Designing a minibinder against a group II intron maturase domain protein

The target is a group II intron maturase-specific domain-containing protein from Pseudomonadota.

Target sequence: MSPCPNGRPDPGARLAAYKRRIRELTSRVGGRGMQEVVARLRSYVNGWRGYFRLAQTPGIWRRLDEWLRHRLRAIQLKQWKHSHRIYQALLKLGAPAPIARRVAAKRLGWWRNSNRHLKYVLTIAYFDKLGVPRLL

Starting binder: DDDEDEMSDEEIIEMAWLILAYMYIGEISKKEAKAMMQALLEYAEKSPKVSKETIEWLKRAMKKYGL

Co-folded model of the target and the binder:
């Protein structure tokens, strides 16, 4: 048990390092960011899993996986550009104009409520199919 | 476990259209769109709030757009 604010028990320091590295690997949001982000995450997470397998707290691994998925949802949302192109695309796809207007306008609501509705679409299975690794 | 996060029929249809639009403009791949639409369909099939008509619409939309 660490009495210091900056104590250095192996689990705490490793958790902070993991989060810091994930933030670095996912900070480069760009046009082809998701596939590249996934590829880099795969190497790091798989290496980390092998190194820290002896950790005795599976709840921490589950929370880290959820935390990573929340970050990836935010990245995915940023890659979904906000533009009038959505409205025109919906019309070209055959959406009725009232629906097209509503969906195009609602994309900002998706941004504000990313965890609320996106978790039902950007699921664990979705990220698994993309090759996003898991600690568990 | 927040009941206010559950999607209505309208929200499912709107989400499906948004996924299709992003695929159409190239912002997500067909692989990504298929995975998202499959997850949406699975959610809809398990939800007591979602009508049978919405589930059938979603299946037809996936078929129509090659997903």

All structures and outcomes here are computed predictions, plausible but untested by experiment.

1. In the binder's first helix, E11 grazes target K106 and H117, while M15 rests against target W110, H117 and V121. What does E11R+M15L do? Predicted binding is unchanged, and the starting design remains the incumbent. R11 finds no lasting partner and L15 keeps only target V121, suggesting that methionine's longer reach is dispensable here.

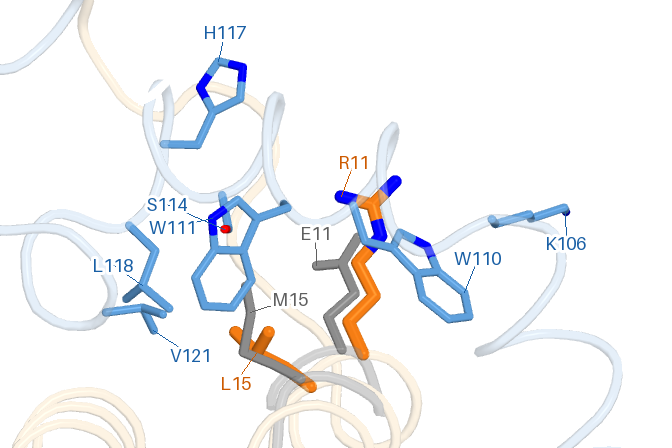
E11R+M15L near target K106, W110, H117 and V121, with old side chains gray, new ones orange and target residues blue. Dashes in these pictures mark polar contacts in a single prediction; the text goes by what most predictions agree on, which may be fewer bonds.

2. Binder A21 faces target I86 and L90, and M36, in the second helix, meets target W80, V121, L122 and Y126. How does A21L+M36K fare? It is predicted to destabilize the complex greatly. No reliable binding arrangement emerges: leucine may crowd a tight space, lysine may bury a charge among hydrophobic residues, or both.

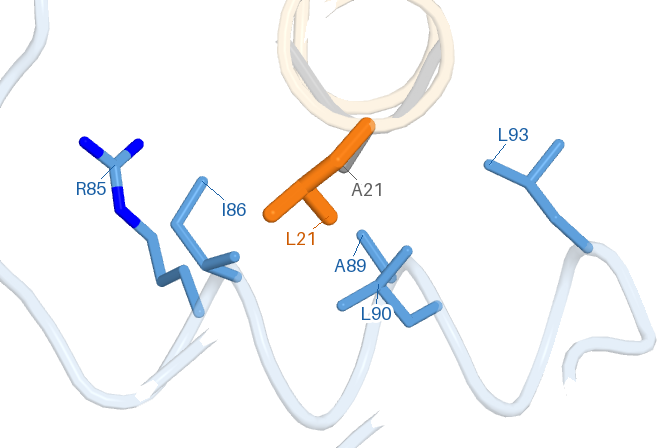
A21L, overlaid on the earlier design's pose, near target I86, A89 and L90.

3. What follows from E10M+Y43H, given that binder E10 forms a salt bridge with target R102 and binder Y43 lies against target Y120? Predicted binding is improved, making this variant the incumbent. M10 only brushes target R102 and H43 retains target Y120, while binder D5 and E11 gain packing against target K119 and H117, respectively. These contacts do not clearly explain the gain.

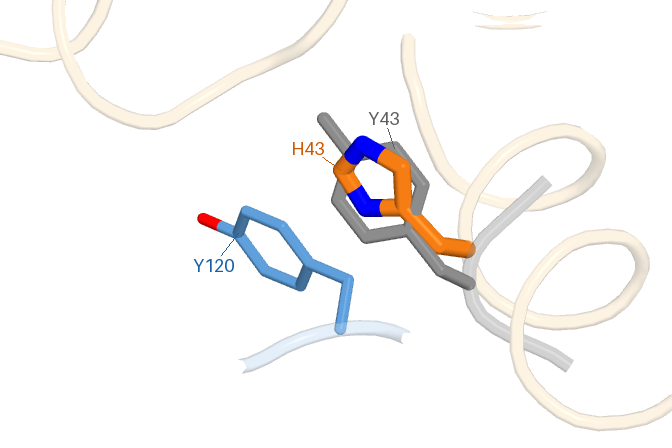
Y43H beside target Y120.

4. Binder E4, in the opening loop, has a backbone hydrogen bond with target R116, and binder A21 touches target I86 and L90. What is expected of E4D+A21L? It is expected to hurt badly, and the binder cannot be placed with confidence. A21L is shared with variant 2, which suggests limited room at that position, though neither variant isolates it.

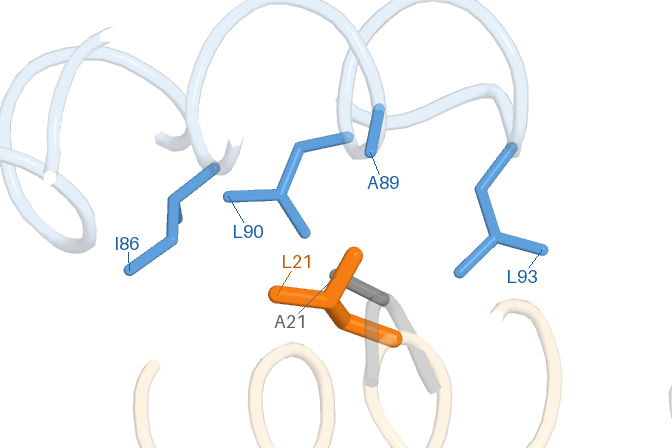
A21L among target I86, A89, L90 and L93.

5. Binder E11 contacts target H117, while binder I25 has packing and a backbone hydrogen bond with target R85. Does E11Q+I25L matter? The pair is predicted to be neutral and is not kept. L25 spreads over target R85, I86 and A89, but Q11 merely skims target K106 and H117, so gain and loss may cancel.

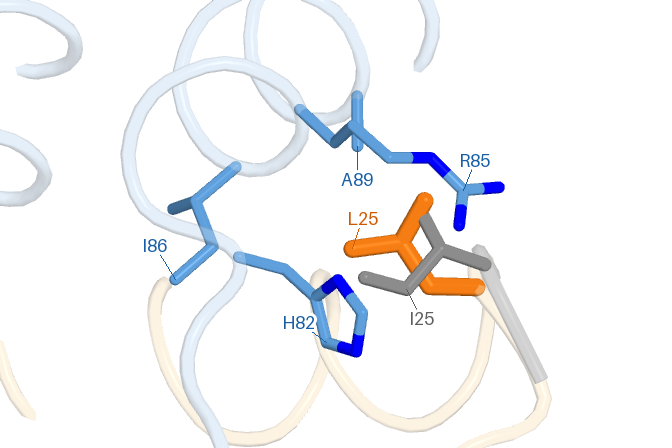
I25L with target H82, R85, I86 and A89.

6. Binder E14 forms salt bridges with target R102 and K106 and touches target V103; Y65, in the third helix, leans on target L93. What happens with E14D+Y65E? Predicted binding is sharply reduced, with no dependable placement. Aspartate may be too short for the bridges, or glutamate may be a poor neighbor for a hydrophobic leucine.

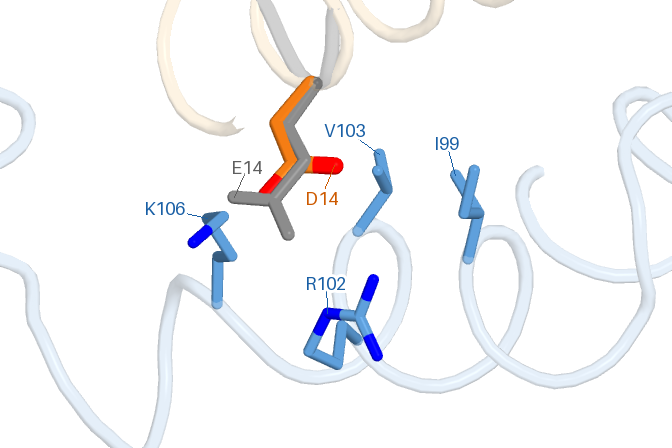
E14D, overlaid on the earlier design's pose, near target I99, R102, V103 and K106.

7. Binder Y22 touches target W80 and I86 and hydrogen-bonds to the W80 backbone, while binder I25 engages target R85. How does Y22M+I25L compare? It is predicted to be beneficial and becomes the incumbent. M22 keeps both packing partners without the hydrogen bond, and L25 covers target R85, I86 and A89. The two nonpolar side chains may fit this patch better together.

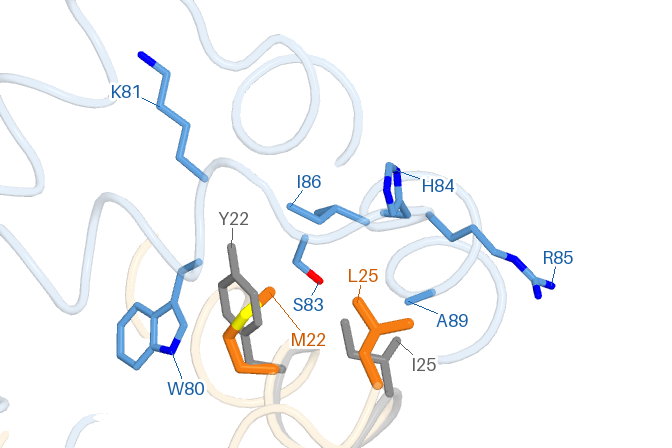
Y22M+I25L near target W80, R85, I86 and A89.

8. In the binder's loops, D5 pairs with the positive charges of target R116 and K119, and E27 touches target S83. What does D5E+E27P do? Predicted binding is unchanged, so the incumbent stays. E5 bridges only to target K119 and P27 grazes target W80 and S83, suggesting some tolerance in these loops.

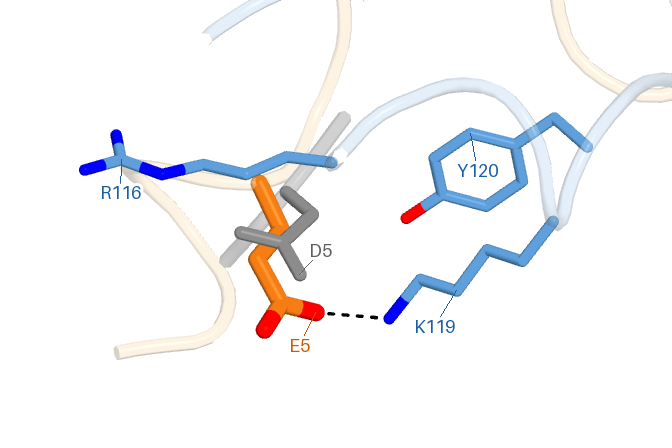
D5E with target R116, K119 and Y120.

9. Binder Y24 lies across target A89, K92 and L93, and binder E27 meets target S83. What is the effect of Y24S+E27I? It is predicted to be strongly deleterious. S24 retains only target L93, while I27 shifts to target W80. Losing the broad aromatic surface is a plausible cause, although I27 may contribute.

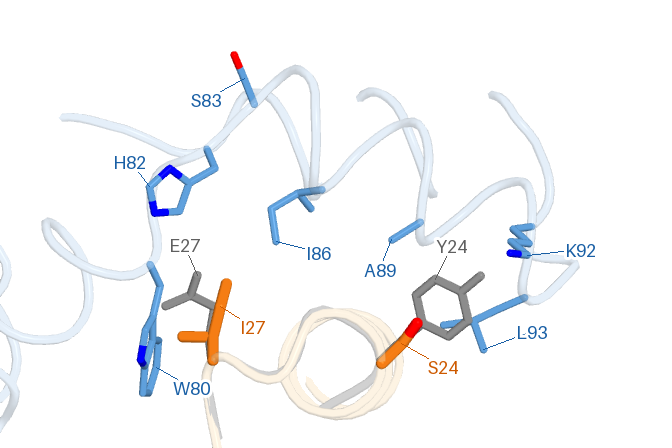
Y24S+E27I near target W80, S83, A89, K92 and L93.

10. Binder E11 and H43 sit against target H117 and Y120, respectively. How does E11H+H43I turn out? Predicted binding is greatly reduced. Both positions keep their partners, but binder D2 and D5 lose their salt bridges to target K119, and D5 also its bridge to target R116. The changes may disturb the acidic loop indirectly.

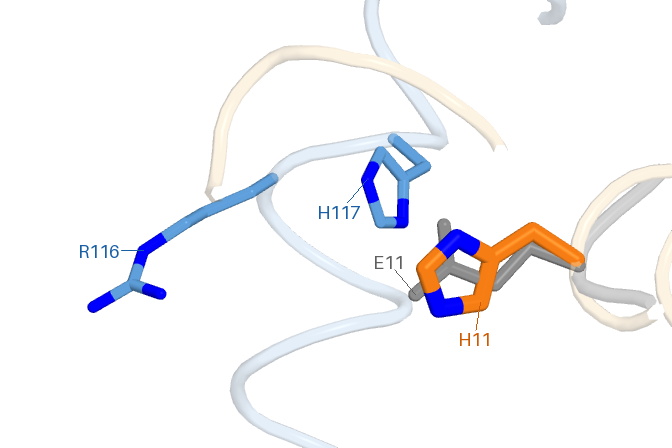
E11H beside target R116 and H117.

11. Binder M10 now touches target I99, and H43 still meets target Y120. What if M10E+H43Y restores the original residues? The reversal is predicted to be neutral, and the incumbent keeps M10 and H43. E10 regains its bridge to target R102 and Y43 contacts target Y120. The advantage in variant 3 may therefore depend on the surrounding sequence.

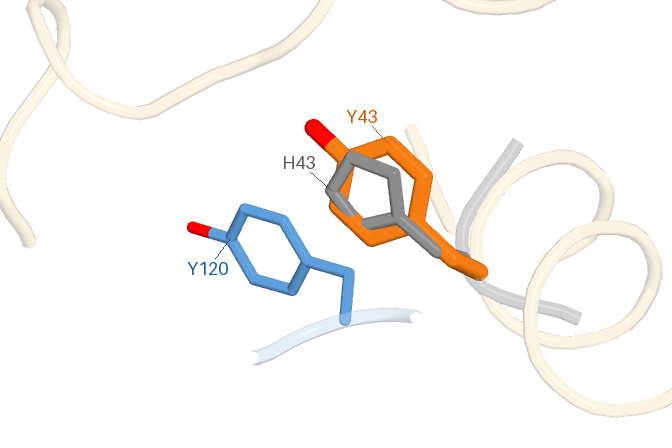
H43Y beside target Y120.

12. Binder L18 nestles against target W80 and V103, whereas A35, in the second helix, has no lasting contact. What comes of L18F+A35L? The pair is predicted to stabilize the complex and is carried forward. F18 adds target W110 and W111 to its partners, and L35 reaches target Y126 and K129. Either larger side chain, or both, may fill unused space.

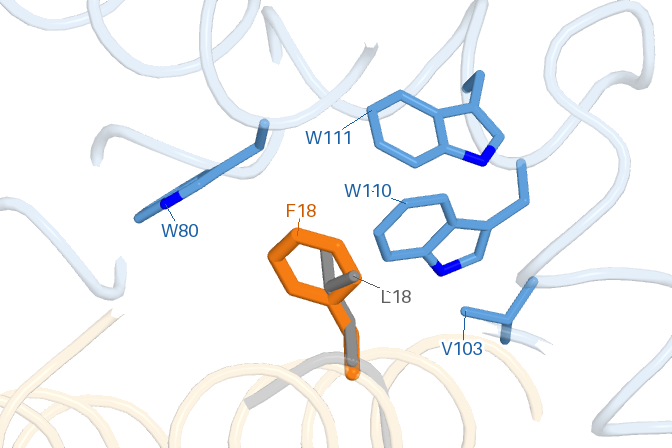
L18F among target W80, V103, W110 and W111.

13. Binder D5 bridges to target R116 and K119, and binder A39 lightly touches target Y120, V121 and T123. Does D5E+A39V make a difference? It is expected to hurt considerably. E5 keeps the target R116 bridge and gains a backbone hydrogen bond with target Y120. V39 presses on target V121 and T123, while binder M7, M10 and E11 lose contacts. Since variant 8 tolerates D5E, valine may be wedging the surfaces apart.

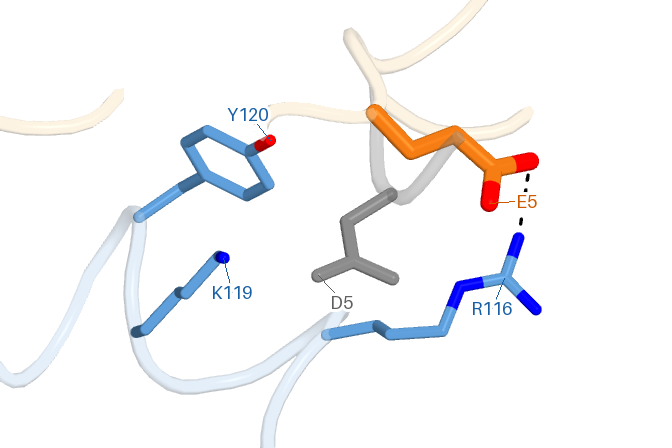
D5E near target R116, K119 and Y120.

14. Next to binder D5 and its salt bridges, E6 grazes target Y120. What about D5E+E6L? Predicted binding is unchanged, and the incumbent stands. E5 bridges to target K119, and L6 only skims target H117 and Y120. This strengthens the suspicion against A39V in variant 13.

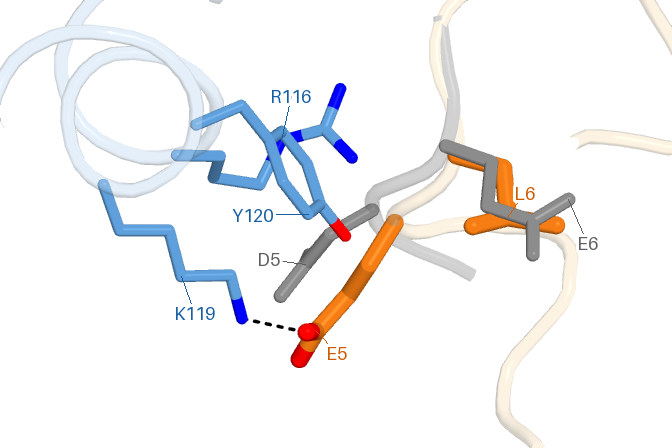
D5E+E6L with target R116, K119 and Y120.

15. Binder A21 contacts target L90, and binder M22 contacts target W80 and I86. How does A21I+M22T fare? A large destabilization is predicted. I21 adds target A89 and T22 keeps only target W80, while binder Y24 and L25 lose target K92 and R85, respectively. Bulk at position 21 may displace the helix, and threonine is both shorter and less helix-friendly than methionine.

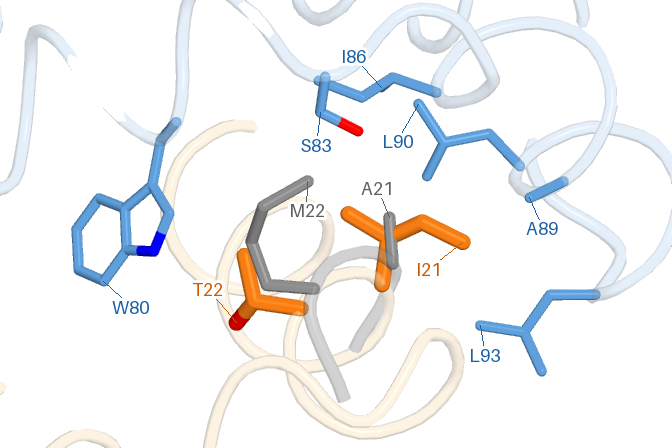
A21I+M22T near target W80, I86, A89 and L90.

16. Binder D2 and I13 make only glancing contact with target Y120 and I99, respectively. What does D2S+I13M do? It is predicted to be neutral and is not adopted. S2 has no persistent partner and M13 still just brushes target I99, so both positions appear peripheral.

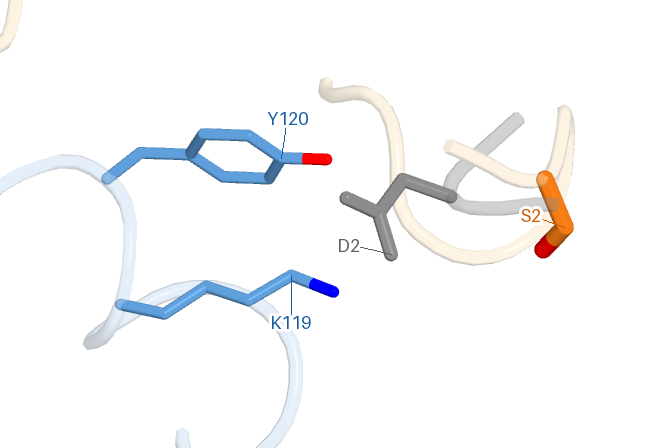
D2S near target K119 and Y120.

17. Binder D2 skims target Y120, and binder F18 sits among target W80, V103, W110 and W111. What results from D2E+F18Y? Predicted binding is much reduced. E2 has no stable contact, while Y18 hydrogen-bonds to the backbone of target W80 but loses target W111. Binder M10 and W17 also lose contacts. Burying the hydroxyl probably costs more than its bond returns, though F18Y is not tested alone.

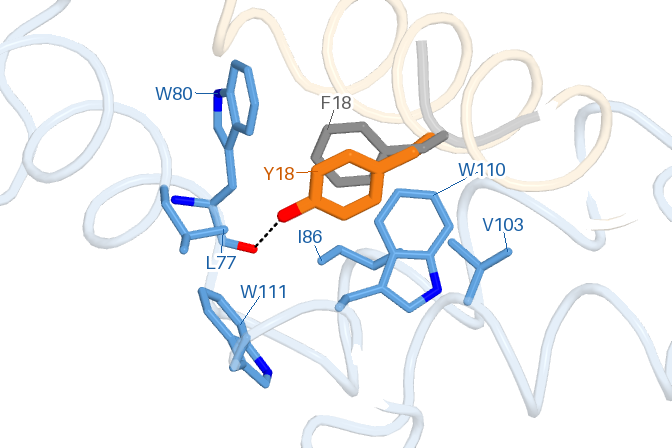
F18Y among target W80, V103, W110 and W111.

The best design overall is variant 12, which carries E10M+L18F+Y22M+I25L+A35L+Y43H. Its predicted binding is greatly improved over the start, and its interface is modelled with confidence.

Final binder: DDDEDEMSDMEIIEMAWFILAMMYLGEISKKEAKLMMQALLEHAEKSPKVSKETIEWLKRAMKKYGL

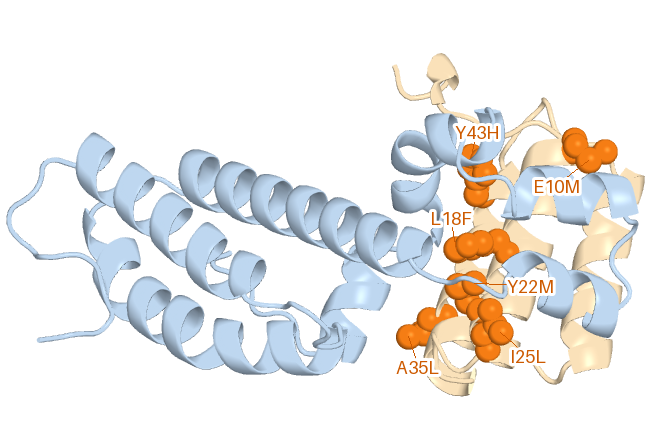
The final complex, with the target pale blue, the binder pale orange and side chains that differ from the start as orange spheres.

The predictions favor a largely hydrophobic face on the binder's first helix: F18 among the target's tryptophans, M22 and L25 around target I86, and W17 and Y24 against target L93. The second helix adds nonpolar L35 and M36 against target Y126, with histidine or tyrosine at position 43 beside target Y120. Acidic residues complement the target's basic ones, with binder E14 pairing with target R102 and binder D5 with target R116 and K119.

Although every change is tested with a partner, the predictions favor keeping alanine at binder positions 21 and 39. They also argue against a hydroxyl on the ring at 18, shorter side chains at 14, 22 or 24, and charge at 36 or 65.